An arginine on a β-strand, flanked by loops and an exposed phenylalanine, gave this site its mixed charged and greasy character. The target was the PTS system N-acetylmuramic acid-specific EIIBC component from Gammaproteobacteria, possibly just one domain of it.

Target sequence: MSKINQTDIDRLIELVGGRGNIATVSHCITRLRFVLNQPANARPKEIEQLPMVKGCFTNAGQFQVVIGTNVGDYYQALIASTGQAQVDKEQVKKPPGRI

Starting 94-residue minibinder: SAIRAIEALRSRFITTARKHRFDKAKSARTVALLNNMIAAVRSGDDRAFRQNFEEAFDVAVKLHIKKGLKEELDQQDDMFEEVYREFEIHVANN

Here is the predicted structure of the unmutated complex.
Amino acid sequence: MSKINQTDIDRLIELVGGRGNIATVSHCITRLRFVLNQPANARPKEIEQLPMVKGCFTNAGQFQVVIGTNVGDYYQALIASTGQAQVDKEQVKKPPGRI
Amino acid sequence: SAIRAIEALRSRFITTARKHRFDKAKSARTVALLNNMIAAVRSGDDRAFRQNFEEAFDVAVKLHIKKGLKEELDQQDDMFEEVYREFEIHVANN
């Protein structure tokens, strides 16, 4: 387990507009990617003050928080705190025939 | 390949740094770190690659943020991700 500060995770959740404002969360190698229900509720200048955050921006309809190559540790702590399902992008398989 | 991906990232960074007048010393350091990554791939020095990658990423991100370049930052970050992916493939094959 990494040394993730839960207080920093709780503040990030608050600063993106709260648990209820997070529709989905995923990550790439370096960034958390949020789909927010109300993007205007995010507070990017305060998010940038968090010690693990190198910057944040919106692109392609996603609010993105740049953390670095340890982003996976922050993602796991975030989904544990919010109850979000882990997004698994390699699970795009052939349709099983359901509608 | 890893080397071609690093060369593409380096070229993109130089263009962006010149266009937006990044700090010259930090830009030169970033380019030097990218060149060290190429050397590390050629010599099989995985630890040197990872160390230079992390520092190059950190310096490049901060340069973009200081200039408020959000779209360019996203693109540079995607190129760093491609470099990392190509390096992992290289390691697995060698």

That arginine was target R31, which faced binder helix 4, while helix 3 lay against target K54 and V66. Below, residues belong to the binder unless marked as the target's, and "the baseline" means the best design at that point. All structures were predicted, and the binding verdicts were computed from them rather than measured.

## Design 1: D78V

D78 on helix 4 formed a salt bridge with target R31. Against the starting baseline, D78V was predicted to be equivalent. Valine only grazed the arginine, suggesting that this bridge was dispensable, perhaps because D74, D77 and E81 also paired with it.

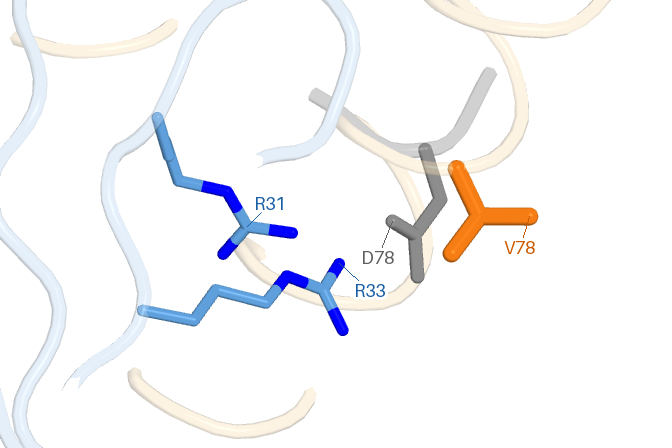
D78V beside target R31 and R33, with the old side chain gray, the new one orange and target residues blue. In every panel, a dashed line is a polar contact in that particular model; some don't hold up in repeat predictions, and the text doesn't count them.

## Design 2: F57G/D77A/E81M

Binder F57 rested on target T30, K54, V66 and G68. D77 and E81 paired with target R31, and E81 also touched target C28 and I29. The variant was predicted to bind about as well as the baseline. It docked differently, with G57 off the interface, A77 brushing target K54, and M81 against target K54, G55, F57 and V66. The methionine's contacts may have offset the losses.

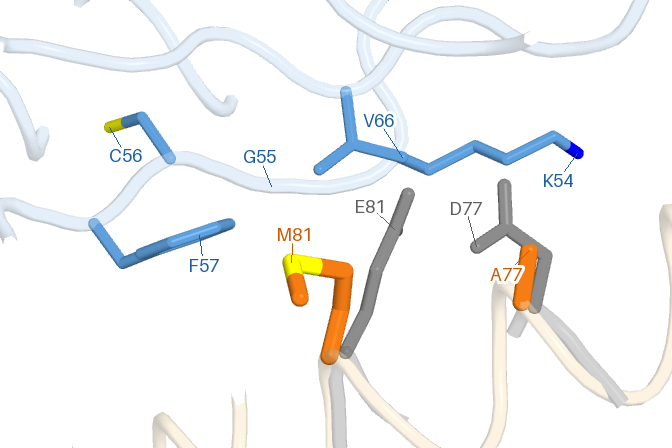
E81M and D77A near target K54, F57 and V66, with the old binder laid onto the new pose.

## Design 3: D78T

Threonine replaced the aspartate bridging to target R31. The computed outcome was no real change in binding. Like valine, it hardly reached the arginine, again implying that this charge was optional.

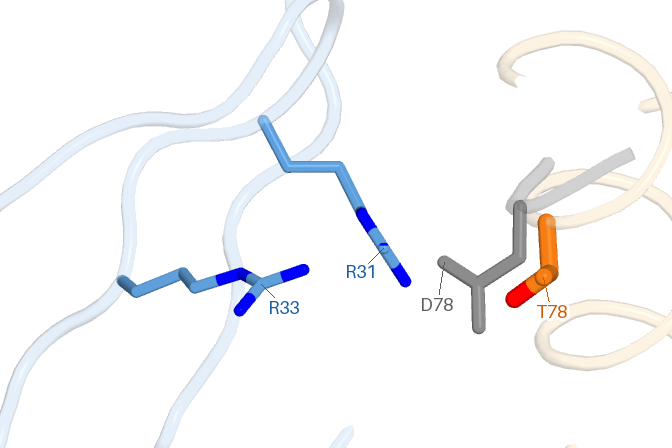
D78T beside target R31 and R33.

## Design 4: D74E/D77L/E81R

All three original acids paired with target R31, and D74 also touched target F57 and hydrogen-bonded to target N59. With these mutations, predicted engagement was worse than the baseline's. No reliable pose emerged. Repulsion between R81 and target R31 was plausible, but no mutation was isolated.

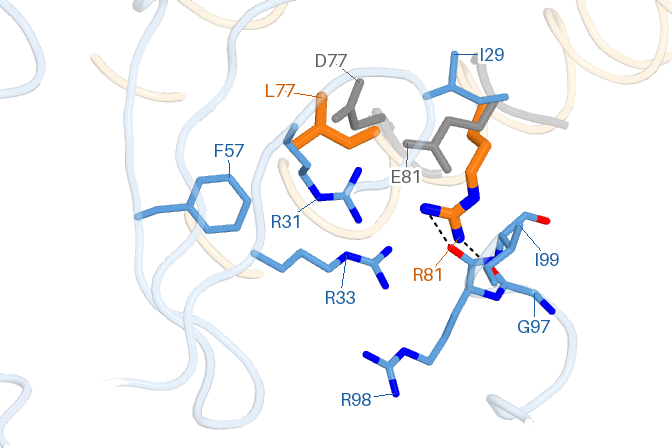
E81R and D77L near target I29, R31, R33 and F57.

## Design 5: E71A

E71 on helix 4 had no consistent target contact. E71A was expected to make binding neither stronger nor weaker. Alanine found no partner either, as suited a peripheral position.

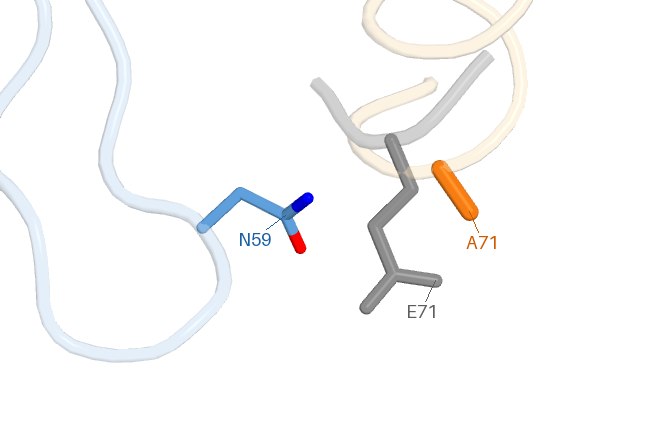
E71A with target N59.

## Design 6: F53V/F57V/K70R

F53 lay on target T69, binder F57 covered the patch around target T30 and V66, and K70 grazed target F57. Predicted binding matched the baseline's. In a shifted pose, V53 lost contact and V57 kept only target T30, while R70 met target F57, N59 and the T58 backbone. D78 and E81 lost their bridges to target R31, but new ones, D74 to target R33 and E81 to target K89, may have compensated.

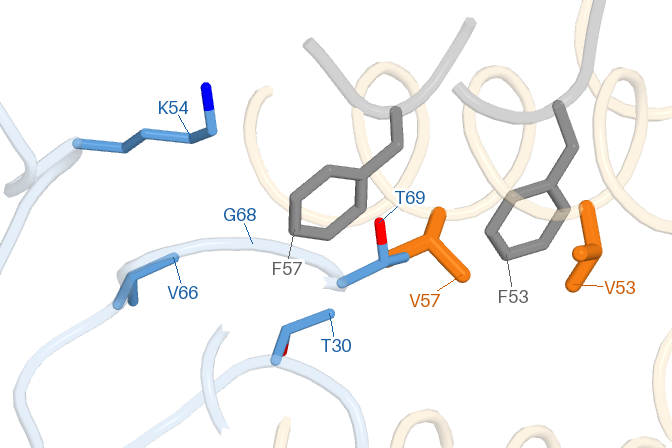
F57V and F53V near target T30, K54, V66 and T69.

## Design 7: E54T/F57L

On helix 3, E54 skimmed target T69, and F57 contacted target T30, K54, V66 and G68. Versus the baseline, this was modelled as an equally good binder. The pose shifted, putting both new residues on target T69 and L57 on target T30 too. D74 traded its hydrogen bond to target N59 for a bridge to target R33, so gains and losses possibly cancelled.

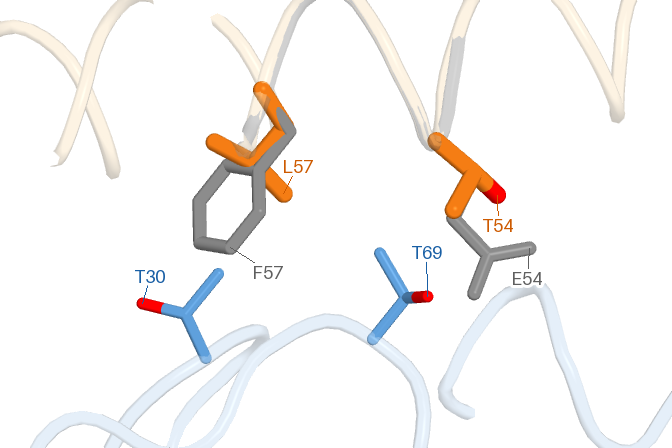
F57L and E54T near target T30 and T69, with the old binder laid onto the new pose.

## Design 8: K70A/D77V

On helix 4, K70 only brushed target F57, while D77 lay against target R31 in a salt bridge. The predicted outcome was a large gain in binding, and this became the baseline.

A70 settled on target F57, and V77 stayed against target R31. D74 gained a hydrogen bond to target Q64, and E81 one to the backbone of target T30. Compact nonpolar residues cost less to bury than charges and may have seated the helix better, though neither mutation was tested alone.

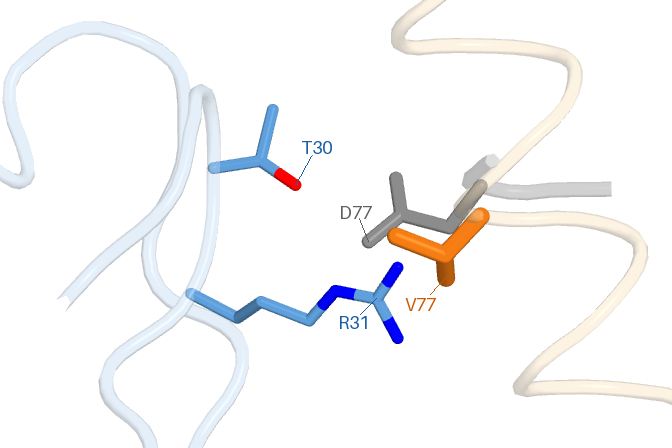
D77V beside target T30 and R31.

## Design 9: F53R/F57L/R85K

F53 now barely reached target T69, binder F57 lay on target T30, K54 and V66, and R85 touched target I29. With these mutations, the target was predicted to be engaged better, and all three were carried forward.

R53 hydrogen-bonded to target T69, while L57 and K85 kept their predecessors' partners. K62 gained a hydrogen bond to the backbone of target K54, and D58's bridge to that lysine became simple packing. Helix 3 may have fitted more snugly, but this comparison could not assign credit.

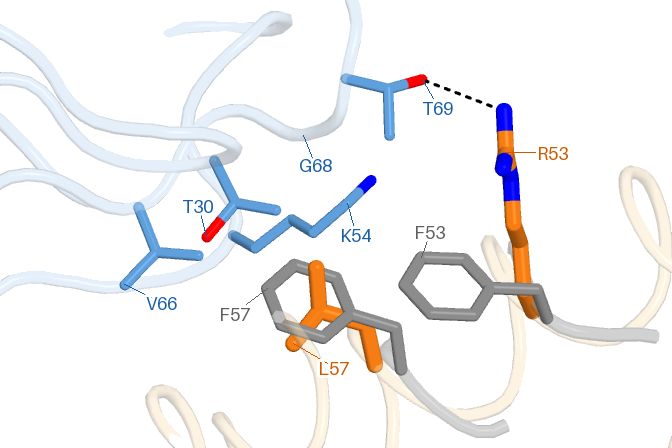
F57L and F53R near target T30, K54, V66 and T69.

## Design 10: D58N/L73M

D58 leaned on target K54, and L73 on target F57. The pair of mutations was expected to make binding far weaker. Both new residues kept those partners, although V61 lost target V66, Y84 lost target T30, and I65 gained target E48. The contacts did not readily explain so large a drop.

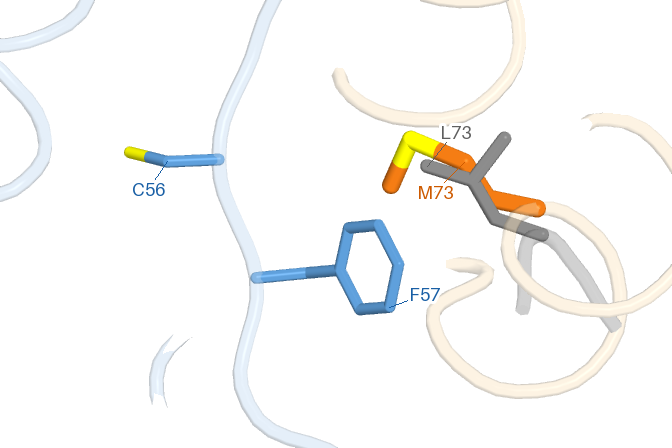
L73M beside target C56 and F57.

## Design 11: V61E

V61 on helix 3 sat against target K54 and V66. Against the baseline, V61E was predicted to be far weaker. The binder could not be placed with confidence. Burying a carboxylate against target V66 probably cost more than the nearby lysine could repay.

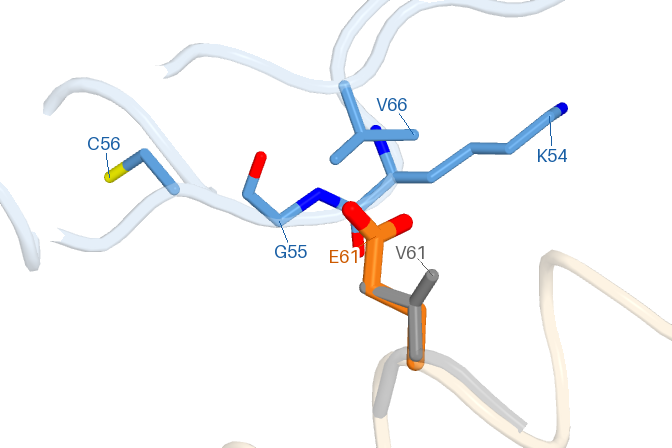
V61E, laid onto the earlier design's pose, near target K54, G55, C56 and V66.

## Design 12: K62I/A70M/Y84K

K62 hydrogen-bonded to the backbone of target K54, A70 touched target F57, and Y84 covered target T30 and T69. The variant was modelled as a much weaker binder than the baseline. Its pose was uncertain, leaving a lost hydrogen bond, crowding at 70 and lost aromatic packing as possible causes.

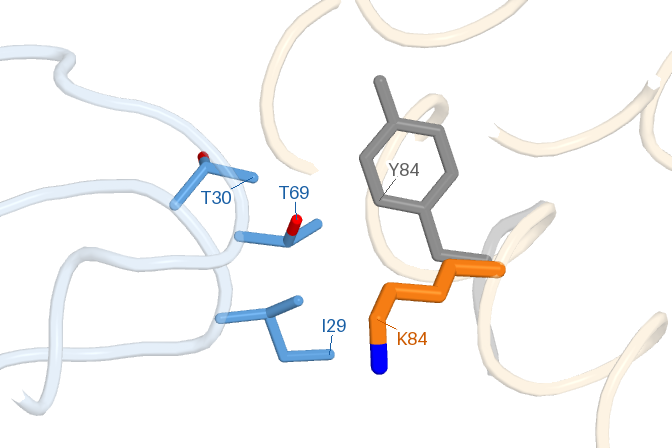
Y84K, laid onto the earlier design's pose, near target I29, T30 and T69.

## Design 13: L73Y

L73 on helix 4 pressed against the ring of target F57. The computed outcome was a large loss of binding. No dependable pose remained, and tyrosine was perhaps too bulky or polar for the space leucine had filled.

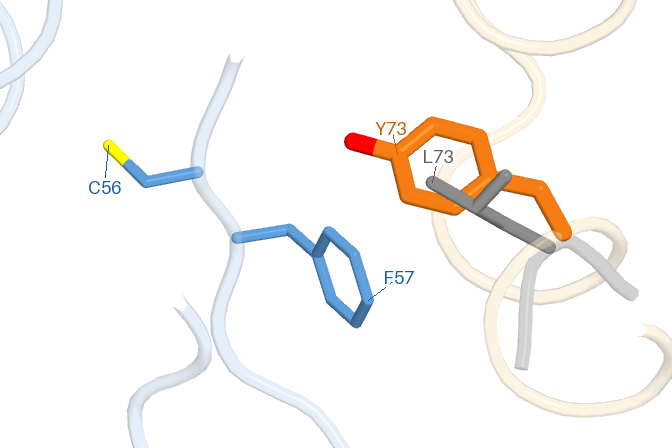
L73Y beside target C56 and F57.

## Design 14: R53F

R53 on helix 3 touched and hydrogen-bonded to target T69. With phenylalanine restored, predicted engagement was better, making this the baseline.

The ring lay across target T30 and T69, E54 gained a hydrogen bond to the backbone of target T69, and V61 reached target G55. Covering the threonines apparently outweighed arginine's hydrogen bond. By inference, design 9 had owed its gain to F57L, R85K or both.

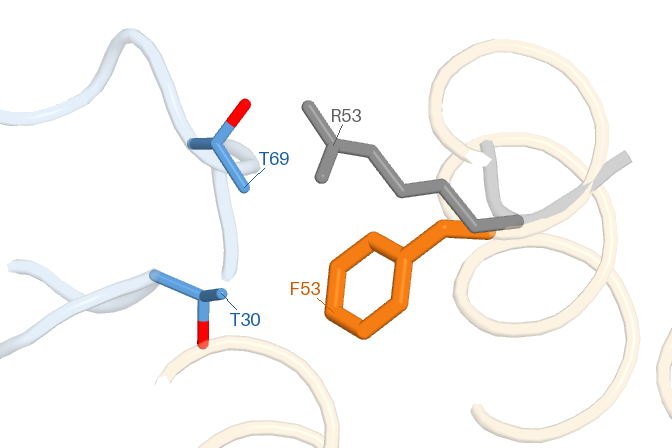
R53F beside target T30 and T69.

## Design 15: V61R/A70L/E81A

V61 contacted target G55 and V66, and A70 target F57. E81 lay along target C28 to T30, hydrogen-bonding to that threonine and bridging to target R31. These mutations were expected to weaken binding greatly. No trustworthy pose emerged, so crowding at 61 or 70 and the loss of E81's polar network all remained suspects.

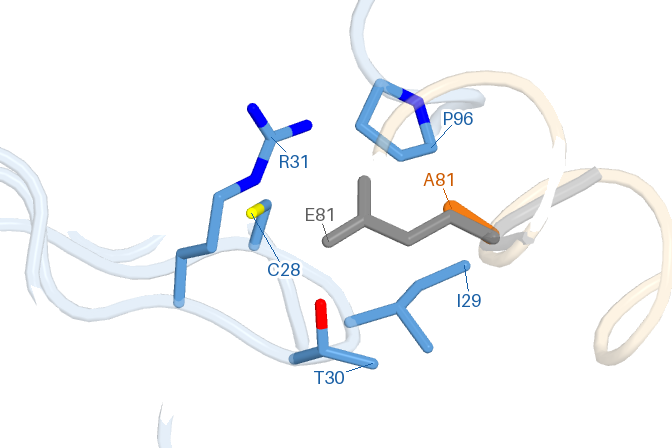
E81A, laid onto the earlier design's pose, near target C28, I29, T30 and R31.

## Design 16: E54Y/L57W/E71T

E54 bridged to target K54 and hydrogen-bonded to target T69, L57 touched target T30, K54 and V66, and E71 grazed target N59. Predicted binding was far weaker than the baseline's, with no clear docking position. Since E71A had been neutral, tryptophan's bulk or the loss of E54's bonds seemed likelier causes than E71T.

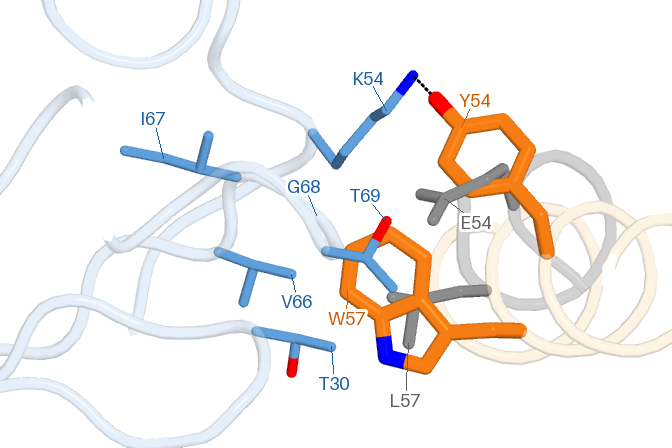
L57W and E54Y near target T30, K54, V66 and T69.

## Design 17: D74Y/V77Q

D74 bridged to target R31, touched target F57 and hydrogen-bonded to target N59 and Q64, while V77 rested on target R31. The variant was predicted to be by far the weaker binder. Y74 touched target F57, N59 and Q64 without those polar bonds, and Q77 spread over target R31, F57 and V66. Helix 3 also lost contacts along target K54 to C56, so the larger residues may have both broken the network and unseated the binder.

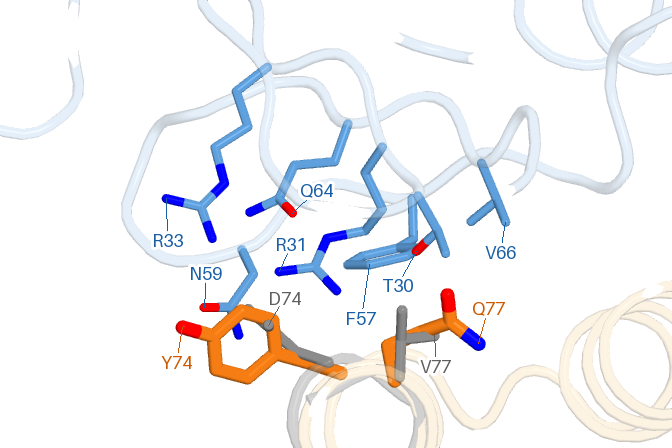
D74Y and V77Q near target R31, F57, N59, Q64 and V66.

## What the predictions favored

Design 14 was the best overall, with far better predicted binding than the start. It carried F57L/K70A/D77V/R85K.

Final sequence: SAIRAIEALRSRFITTARKHRFDKAKSARTVALLNNMIAAVRSGDDRAFRQNFEEALDVAVKLHIKKGLAEELDQQVDMFEEVYKEFEIHVANN

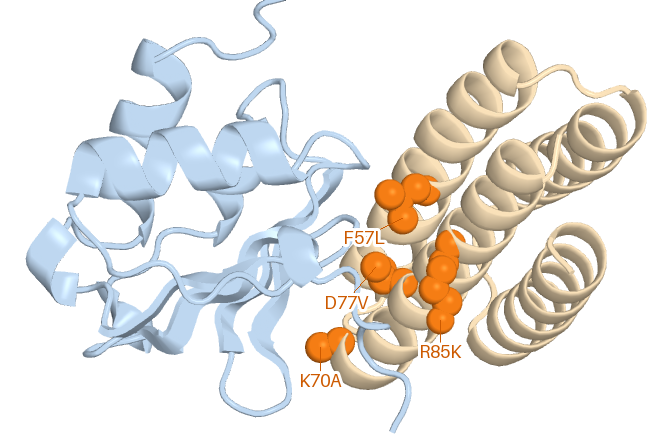
The final complex, with the target pale blue, the binder pale orange and side chains that differ from the start as orange spheres.

On helix 4, the predictions favored acids that paired with target R31 and also made hydrogen bonds: D74 to target N59 and Q64, and E81 to target T30. They preferred compact nonpolar residues alongside, with V77 on the arginine and A70 and L73 on target F57. Y84 covered target I29 and T69, while positions 71 and 78 tolerated substitution in the starting design.

On helix 3, they favored phenylalanine at 53 over target T30 and T69, and modest aliphatic residues at 57 and 61 against target V66, edged by polar contacts from E54 and K62. The clearest things to avoid were an acid at 61 and tyrosine at 73. With less certainty, because the mutations came in groups, the predictions also disfavored enlarging L57 or A70, replacing D74, E81 or Y84 in this pose, and even the conservative-looking D58N/L73M.